The target is a CARDB domain-containing protein from Pseudomonadota, possibly just one domain of it. Its site is a surface of strands and loops rich in alanine, threonine and serine.

Target sequence: MASGTLGQADLAATTNTAVYTVPAGKVASFNVNVLNRTTSNVTVRMAISATSSPTNSEFLEYEATVPANGVMERTGLVASAGKNLVIYASSTGVSVNVFGFEE

The binder is an antibody Fv, numbered sequentially along each chain.

Starting design: VH: EVQLQQFGAELVKPGASVKISCKASGYDFTHYFMDWVKQSHGKSLEWIGDIITNSGFAVYNQKFKGKATLTVDKSSSTAYMELRSLTSEDTAIYYCARPINLGLDHWGQGTSVTVSS VL: DIVMTQSPSSLSVSAGEKVTMSCKSSQSLLYDFGNENALAWYQQKPGQPPKLLISGASTRASGVPDRFTGSGSGTDFTLTISSVQAEDLAVYYCQNFFGEQMTFGAGTKLELK

The two are predicted to dock like this:
């Protein structure tokens, strides 16, 4: 049973990244912290999805603005095996940290 | 330079299995999914599935469940696809491809699998 | 499954002519919150793997010439080549990039007279 840091990424620009995958046979309870390390606003998309191209119902955030040097946090997320935290940023310079536990 | 390297051709007998590889270079392998696509007779394209290169978790087109198994080796930046219980319908070219937002932006050269009786 | 229908199956044109080709999906590919459609266009030259031309129905991939334009929304999409060149001889495929079941059209073959 893992707990603590479940995933971390320094995002590439304009592509979907699976920052965390819930392992087979597990359910994960987690929080996501997104930090814009740049001096410009960035936009972020966040989804819980099984694929590289989330469907409309899978998005938690779509083109949400993270202000310069700002942060966005989503808490209390729960996902089952085979689901991924899929994140997109409009530019580089965005850090994503996922923390919680798996059972 | 982003490259997805696939090798050559496989000639296999009906009922056998084959495992084909796709070696990625020029980018961070774990930042992208890897997709697999079948092309029969140089015509139709069929999505087989994709795999999360960081975790090894794969999702399959329903048509290919039980036929294809996707795996990765992160240490070598290599994705694999195993096809089992081969029949003549499995004769095709098989591509690996890297997805970006709403498209597959780089493709391997393909591996030709020929299933002969 | 989402069915992708391309028309025509083939085109024969002279260099310098404008061509359009159609891709229709059996259900909408439009994301609710944006002008983004989960559709890609690919070019496949003889003996080569497919090459991404257009992502998101209208965004040209890196290195793709301006003569290639993707348009349309929802269920009806068009690829336009404003002035066909000899190197454009290929089969062109559309693909839905929507959800867990991605599908391709059967392709439009472009031939030069």
């Amino acid at each position: 049973m893992a707990s603590g840091t479940l995933g971390q990424a320094d995002l590439a620009a304009t592509t979907n990244t699976a920052v965390y995958t819930v392992p087979a046979g597990k359910v994960a309870s987690f929080n996501v912290n997104v930090l814009n390390r740049t001096t410009s606003n960035v936009t972020v998309r966040m989804a819980i999805s099984a694929t590289s191209s989330p469907t409309n119902s899978e998005f938690l955030e779509y083109e949400a603005t993270v202000p310069a040097n700002g942060v966005m946090e989503r808490t209390g997320l729960v996902a089952s095996a085979g689901k991924n935290l899929v994140i997109y940023a409009s530019s580089t310079g965005v850090s994503v940290n996922v923390f919680g536990f798996e059972e | 330079e982003v490259q997805l390297q696939q090798f050559g051709a496989e000639l296999v007998k009906p009922g056998a299995s084959v495992k084909i590889s796709c070696k990625a270079s020029g980018y961070d392998f774990t930042h992208y999914f890897m997709d697999w696509v079948k092309q029969s007779h140089g015509k139709s394209l069929e999505w087989i599935g994709d795999i999360i290169t960081n975790s090894g978790f794969a999702v399959y087109n329903q048509k290919f469940k039980g036929k294809a198994t996707l795996t990765v080796d992160k240490s070598s930046s290599t994705a694999y696809m195993e096809l089992r219980s081969l029949t003549s319908e499995d004769t095709a070219i098989y591509y690996c491809a890297r997805p970006i937002n709403l498209g597959l932006d780089h493709w391997g050269q393909g591996t030709s699998v020929t299933v002969s009786s | 499954d989402i069915v992708m229908t391309q028309s025509p199956s083939s085109l024969s044109v002279s260099a310098g002519e404008k061509v359009t080709m159609s891709c229709k999906s059996s259900q909408s590919l439009l994301y609710d919150f944006g002008n983004e459609n989960a559709l890609a266009w690919y070019q496949q030259k003889p003996g080569q793997p497919p090459k991404l031309l257009i992502s998101g129905a209208s965004t040209r991939a890196s290195g793709v010439p301006d003569r290639f334009t993707g348009s349309g929304s929802g269920t009806d999409f068009t690829l336009t080549i404003s002035s066909v060149q000899a190197e454009d001889l290929a089969v062109y495929y559309c693909q839905n990039f929507f959800g867990e079941q991605m599908t391709f059209g059967a392709g439009t073959k472009l031939e030069l007279k």

Every structure and outcome here is a computational prediction, with no assay behind it. The working design is the best so far, initially this one.

Problem: Do light-chain L30S and G99R together make the binder stick better?

Solution: No, predicted binding is far worse. L30 in CDR-L1 grazes target N56, while G99 in CDR-L3 lies near target T51, S53 and T55. The variant has no reliable pose. Arginine may be too bulky here, but the paired substitutions cannot be judged separately.

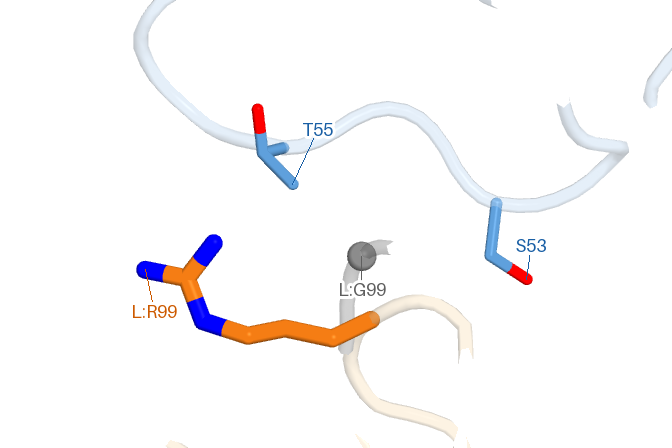
Light-chain G99R near target S53 and T55, with the old side chain gray, the new one orange and target residues blue. Each close-up shows one of several predicted models, with close polar atoms joined by dashes; the text counts only contacts that most of the models share.

Problem: Would heavy-chain L102Y leave the antibody binding any differently?

Solution: Yes, more weakly, by prediction. L102 in CDR-H3 only brushes target S53, and with tyrosine the complex cannot be placed confidently. So faint an original contact does little to explain the loss.

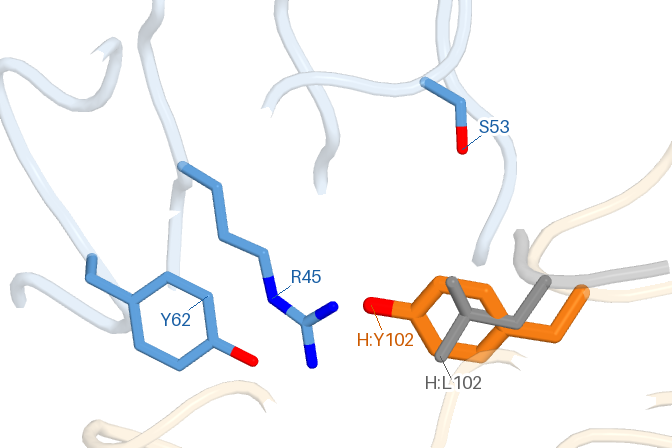
Heavy-chain L102Y with target R45, S53 and Y62.

Problem: Which binds more tightly, the working design or a variant with heavy-chain D50R and light-chain G99Y?

Solution: The working design is predicted to, by far. Heavy-chain D50 in CDR-H2 hydrogen-bonds to target S52, and light-chain G99 sits beside the same loop. Both become much larger, one reversing its charge, and no dependable pose emerges. Either could be responsible.

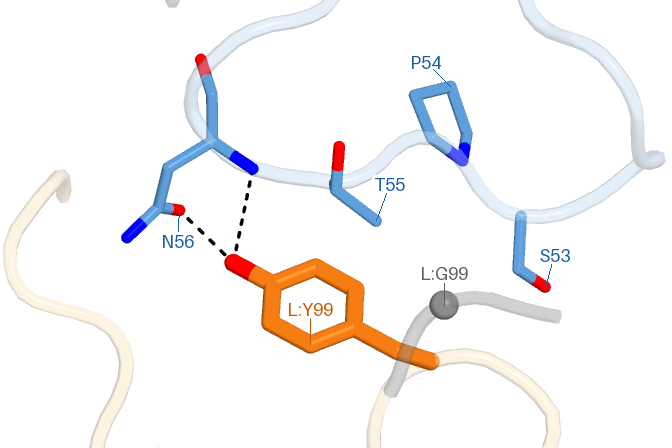
Light-chain G99Y with target S53, P54, T55 and N56.

Problem: Is heavy-chain N54F with light-chain F33Y favourable or unfavourable for binding?

Solution: Unfavourable, as modelled. Heavy-chain N54 in CDR-H2 hardly reaches target A18, while light-chain F33 in CDR-L1 rests against the rings of target F59 and Y62. One substitution removes a polar group and the other adds one, but the uncertain pose cannot show which matters.

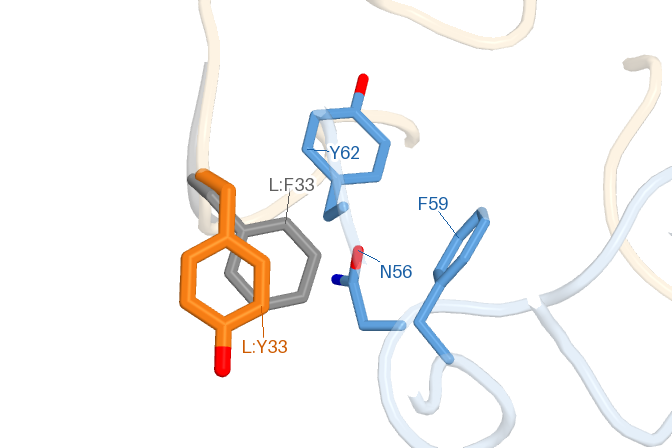
Light-chain F33Y with target N56, F59 and Y62.

Problem: If the working design acquires light-chain F97L, which way does binding move?

Solution: Sharply upward, the prediction says. F97 in CDR-L3 packs against target S53 and hydrogen-bonds to it through its own backbone. Leucine gives up the packing but keeps the bond. Elsewhere, heavy-chain H31 gains a hydrogen bond to the target D10 backbone and packs against target A12. Perhaps the smaller side chain lets the whole antibody settle better. This becomes the working design.

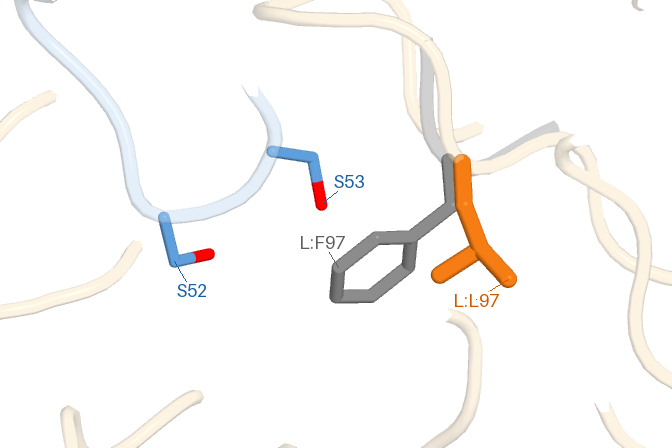
Light-chain F97L with target S52 and S53.

Problem: Does light-chain E36Q improve the antibody's hold?

Solution: No, it makes computed binding much worse. E36 in CDR-L1 forms a salt bridge with target R45 and a hydrogen bond with target Y62. Glutamine is similar in size but neutral, and leaves no credible pose, suggesting that the negative charge is essential.

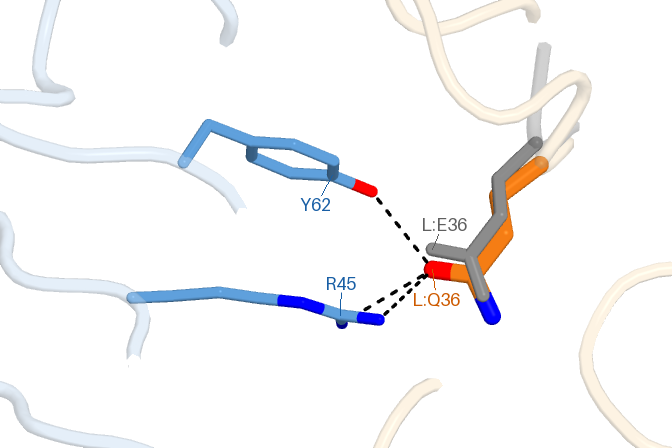
Light-chain E36Q with target R45 and Y62.

Problem: Would light-chain Y31N change how strongly the antibody binds?

Solution: Yes, it is expected to bind far more weakly. Y31 in CDR-L1 hydrogen-bonds to the backbone of target P54 and lies against target T55 and F59. With asparagine the pose is unresolved. An amide can hydrogen-bond too, but probably lacks the reach and broad surface needed here.

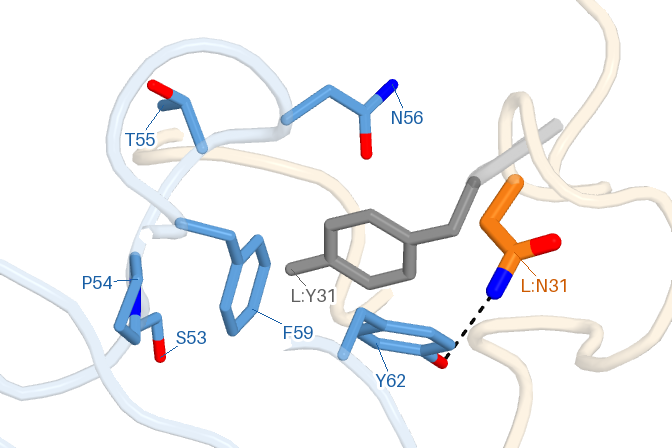
Light-chain Y31N with target P54, T55, F59 and their neighbours.

Problem: Between the light-chain G99K variant and the working design, which binds more tightly?

Solution: The working design, by a wide predicted margin. G99 now makes a backbone-to-backbone hydrogen bond with target S53, and lysine yields no trustworthy pose. This time the position changes alone. Taken with the arginine and tyrosine designs, that suggests the close approach of the two backbones leaves no room for a large side chain.

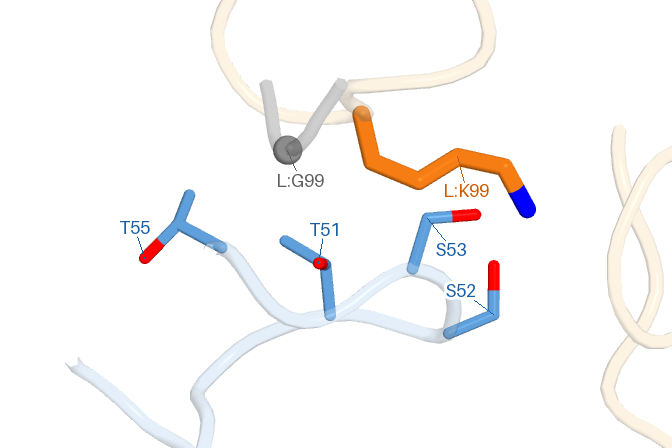
Light-chain G99K, laid onto the earlier design's pose, with target T51, S52, S53 and T55.

Problem: Is heavy-chain F33L favourable or unfavourable?

Solution: Strongly unfavourable for predicted binding. F33 in CDR-H1 spans target A18 on a strand and T51 and S52 on a loop. The leucine variant finds no convincing pose. Leucine is also hydrophobic, so the flat ring's ability to cover both surfaces is probably what counts.

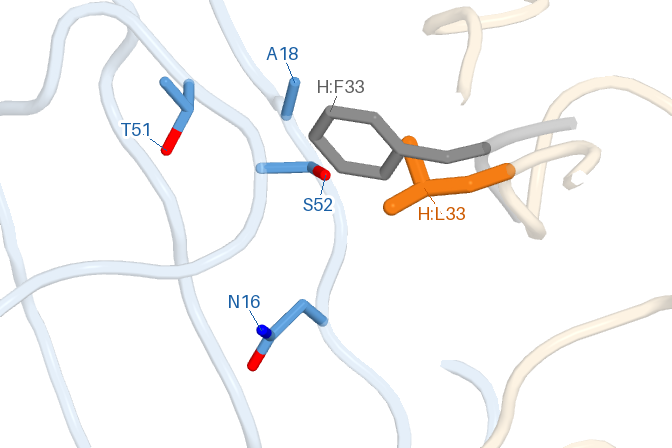
Heavy-chain F33L with target N16, A18, T51 and S52.

Problem: Suppose the working design acquires heavy-chain F57Y; where does binding go?

Solution: Steeply downward, as computed. F57 in CDR-H2 packs against target T21 and G82. Tyrosine keeps both contacts and adds a hydrogen bond to the G82 backbone, but heavy-chain S55 stops packing against target T21, and heavy-chain V59 against target A50. Accommodating the hydroxyl may shift the loop, costing more than the bond returns.

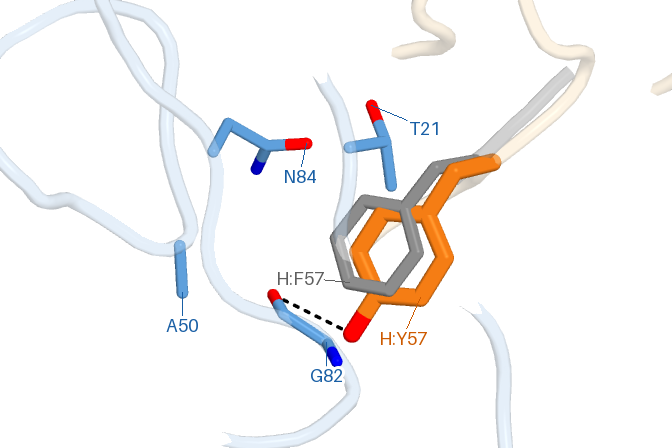
Heavy-chain F57Y with target T21, A50, G82 and N84.

Problem: Do heavy-chain Y32H and F57D help the binder stick?

Solution: No, modelled binding becomes far worse. In CDR-H1, histidine packs against target T15 as tyrosine does, but aspartate at 57 scarcely reaches target T21 and G82. Heavy-chain H31 also loses its packing against target A12, and heavy-chain N101 a hydrogen bond to target R45. Trading a ring for a short, charged group is the likelier cause, though neither substitution is tested alone.

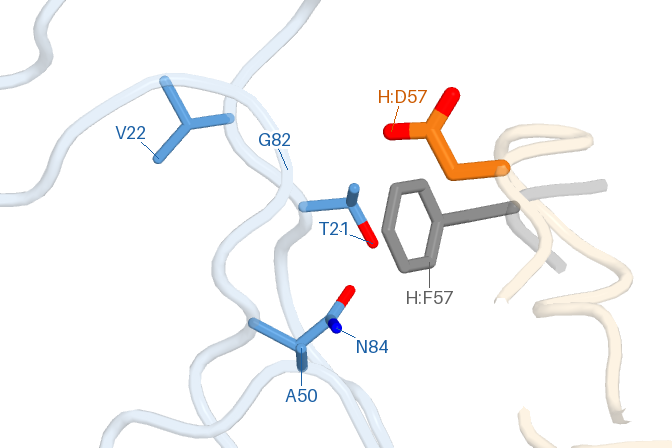
Heavy-chain F57D with target T21, A50, G82 and N84.

Problem: Would heavy-chain H31N make any difference to binding?

Solution: Yes, predicted binding is stronger. Both side chains at this CDR-H1 position hydrogen-bond to the target D10 backbone and pack against target A12, while the residue's own backbone bonds to target T17. The compact amide may fit more comfortably, but the unchanged contacts do not explain the gain. The working design takes on H31N.

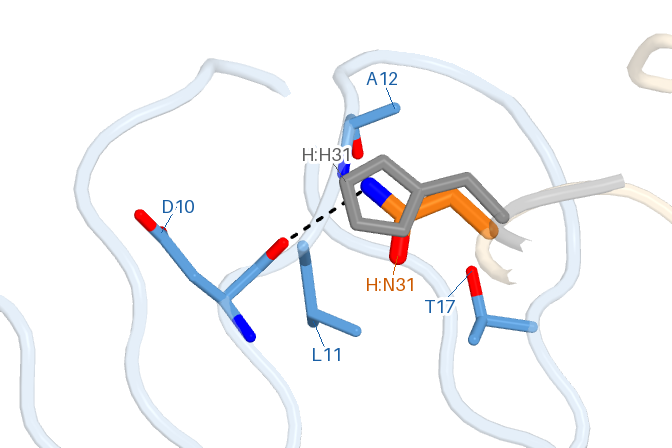
Heavy-chain H31N with target D10, L11, A12 and T17.

Problem: Compare the working design with a variant carrying heavy-chain N54R and light-chain F98Y: which binds more tightly?

Solution: The variant, according to the prediction. Heavy-chain N54 only skims target A18 and V19, whereas arginine hydrogen-bonds to the backbones of target Q8 and A18 and packs against V19. Light-chain F98 in CDR-L3 just grazes target S53 and N56, whereas tyrosine packs against target T55 and bonds to both backbone and side chain of N56. Light-chain L30 also gains a backbone hydrogen bond to N56. Both substitutions appear to bring polar groups within reach of partners, so neither earns sole credit. Both enter the working design.

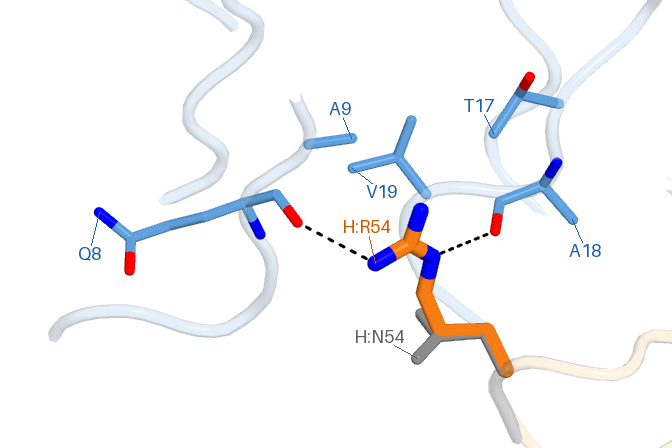
Heavy-chain N54R with target Q8, A9, T17, A18 and V19.

Problem: Does heavy-chain F57I count as favourable or unfavourable?

Solution: Unfavourable, by computation. F57 now covers target T21, A50 and G82, but isoleucine reaches only T21, and heavy-chain I52 loses its packing against target N84. Since tyrosine and aspartate also fare poorly, this patch seems to suit a ring that is both broad and nonpolar.

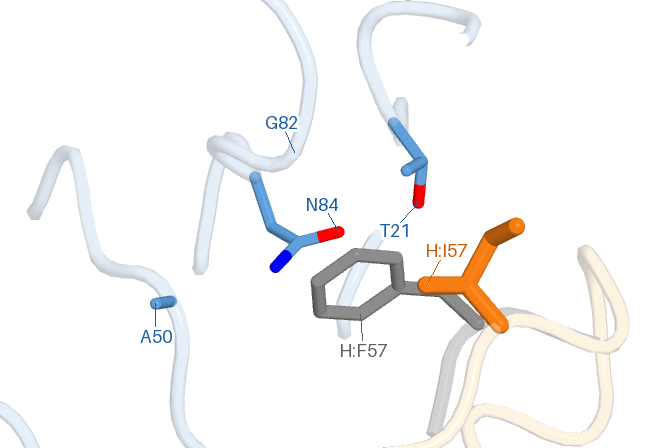
Heavy-chain F57I with target T21, A50, G82 and N84.

Problem: In which direction would heavy-chain S55Y move binding?

Solution: Downward, as predicted. S55 in CDR-H2 hydrogen-bonds to target T21 and packs against it. Tyrosine lies along target V19, Y20 and T21 and bonds to the V19 backbone instead. Meanwhile heavy-chain R54 loses its packing against V19, and heavy-chain F57 against target A50. The larger residue seems to gain contact at its neighbours' expense.

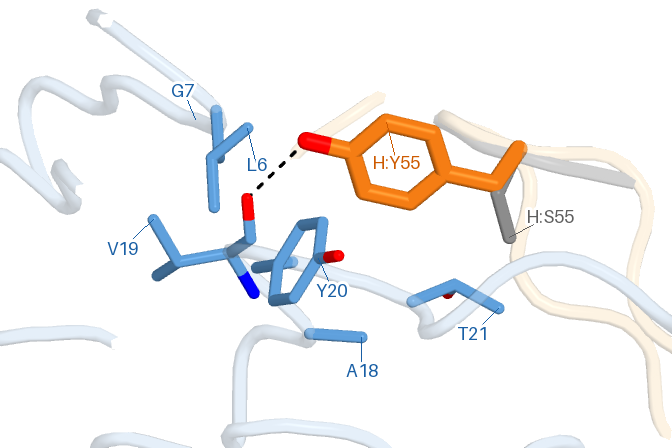
Heavy-chain S55Y with target V19, Y20, T21 and nearby residues.

Problem: Does heavy-chain S55E make the binder hold the target better?

Solution: No, expected binding is far worse. Glutamate still packs against target T21 but loses serine's hydrogen bond, and heavy-chain F57 again comes away from target A50. Heavy-chain N101 gains a hydrogen bond to target R45, apparently too little to compensate. Both replacements suggest that a small hydroxyl side chain bonds to T21 without displacing the loop.

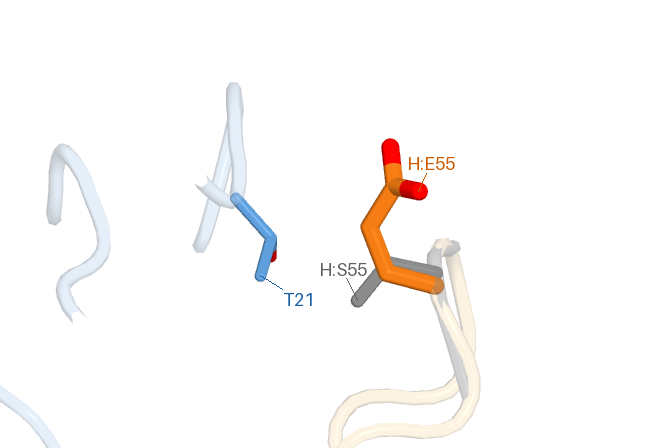
Heavy-chain S55E with target T21.

The best design overall carries heavy-chain H31N and N54R with light-chain F97L and F98Y. It is predicted to bind far better than the start, with a confidently modelled interface.

Final design: VH: EVQLQQFGAELVKPGASVKISCKASGYDFTNYFMDWVKQSHGKSLEWIGDIITRSGFAVYNQKFKGKATLTVDKSSSTAYMELRSLTSEDTAIYYCARPINLGLDHWGQGTSVTVSS VL: DIVMTQSPSSLSVSAGEKVTMSCKSSQSLLYDFGNENALAWYQQKPGQPPKLLISGASTRASGVPDRFTGSGSGTDFTLTISSVQAEDLAVYYCQNLYGEQMTFGAGTKLELK

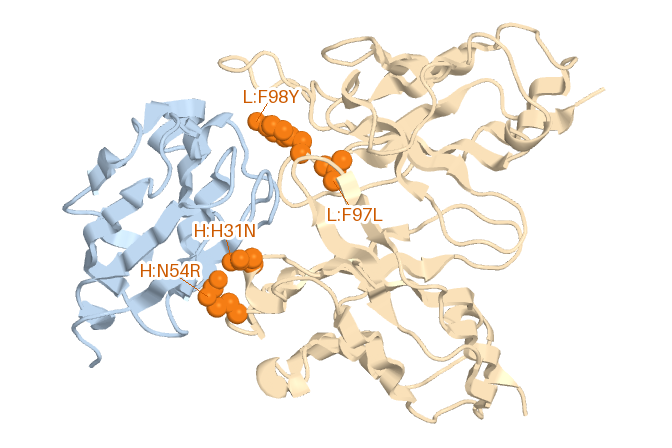
The final complex, with the target pale blue, the binder pale orange and side chains that differ from the start as orange spheres.

What does this target want? On the heavy chain, the predictions favour phenylalanine at 33, across target A18, T51 and S52, and at 57, across target T21, A50 and G82. They favour a small serine at 55 for target T21, and asparagine at 31 for the target D10 backbone.

On the light chain, they favour a negative charge at 36 facing target R45, and tyrosine at 31 against target P54, T55 and F59. Beside target S53, leucine at 97 and glycine at 99 suit a close backbone approach. Heavy-chain R54 and light-chain Y98, supported only as a pair, supply long-reaching hydrogen bonds to target Q8, A18 and N56.

The predictions argue against bulk at light-chain 99 or heavy-chain 55 and 102, against neutralising light-chain E36, and against replacing the rings at heavy-chain 33 and 57 or light-chain 31. Even a new hydrogen bond can be a poor trade when it comes with lost packing nearby.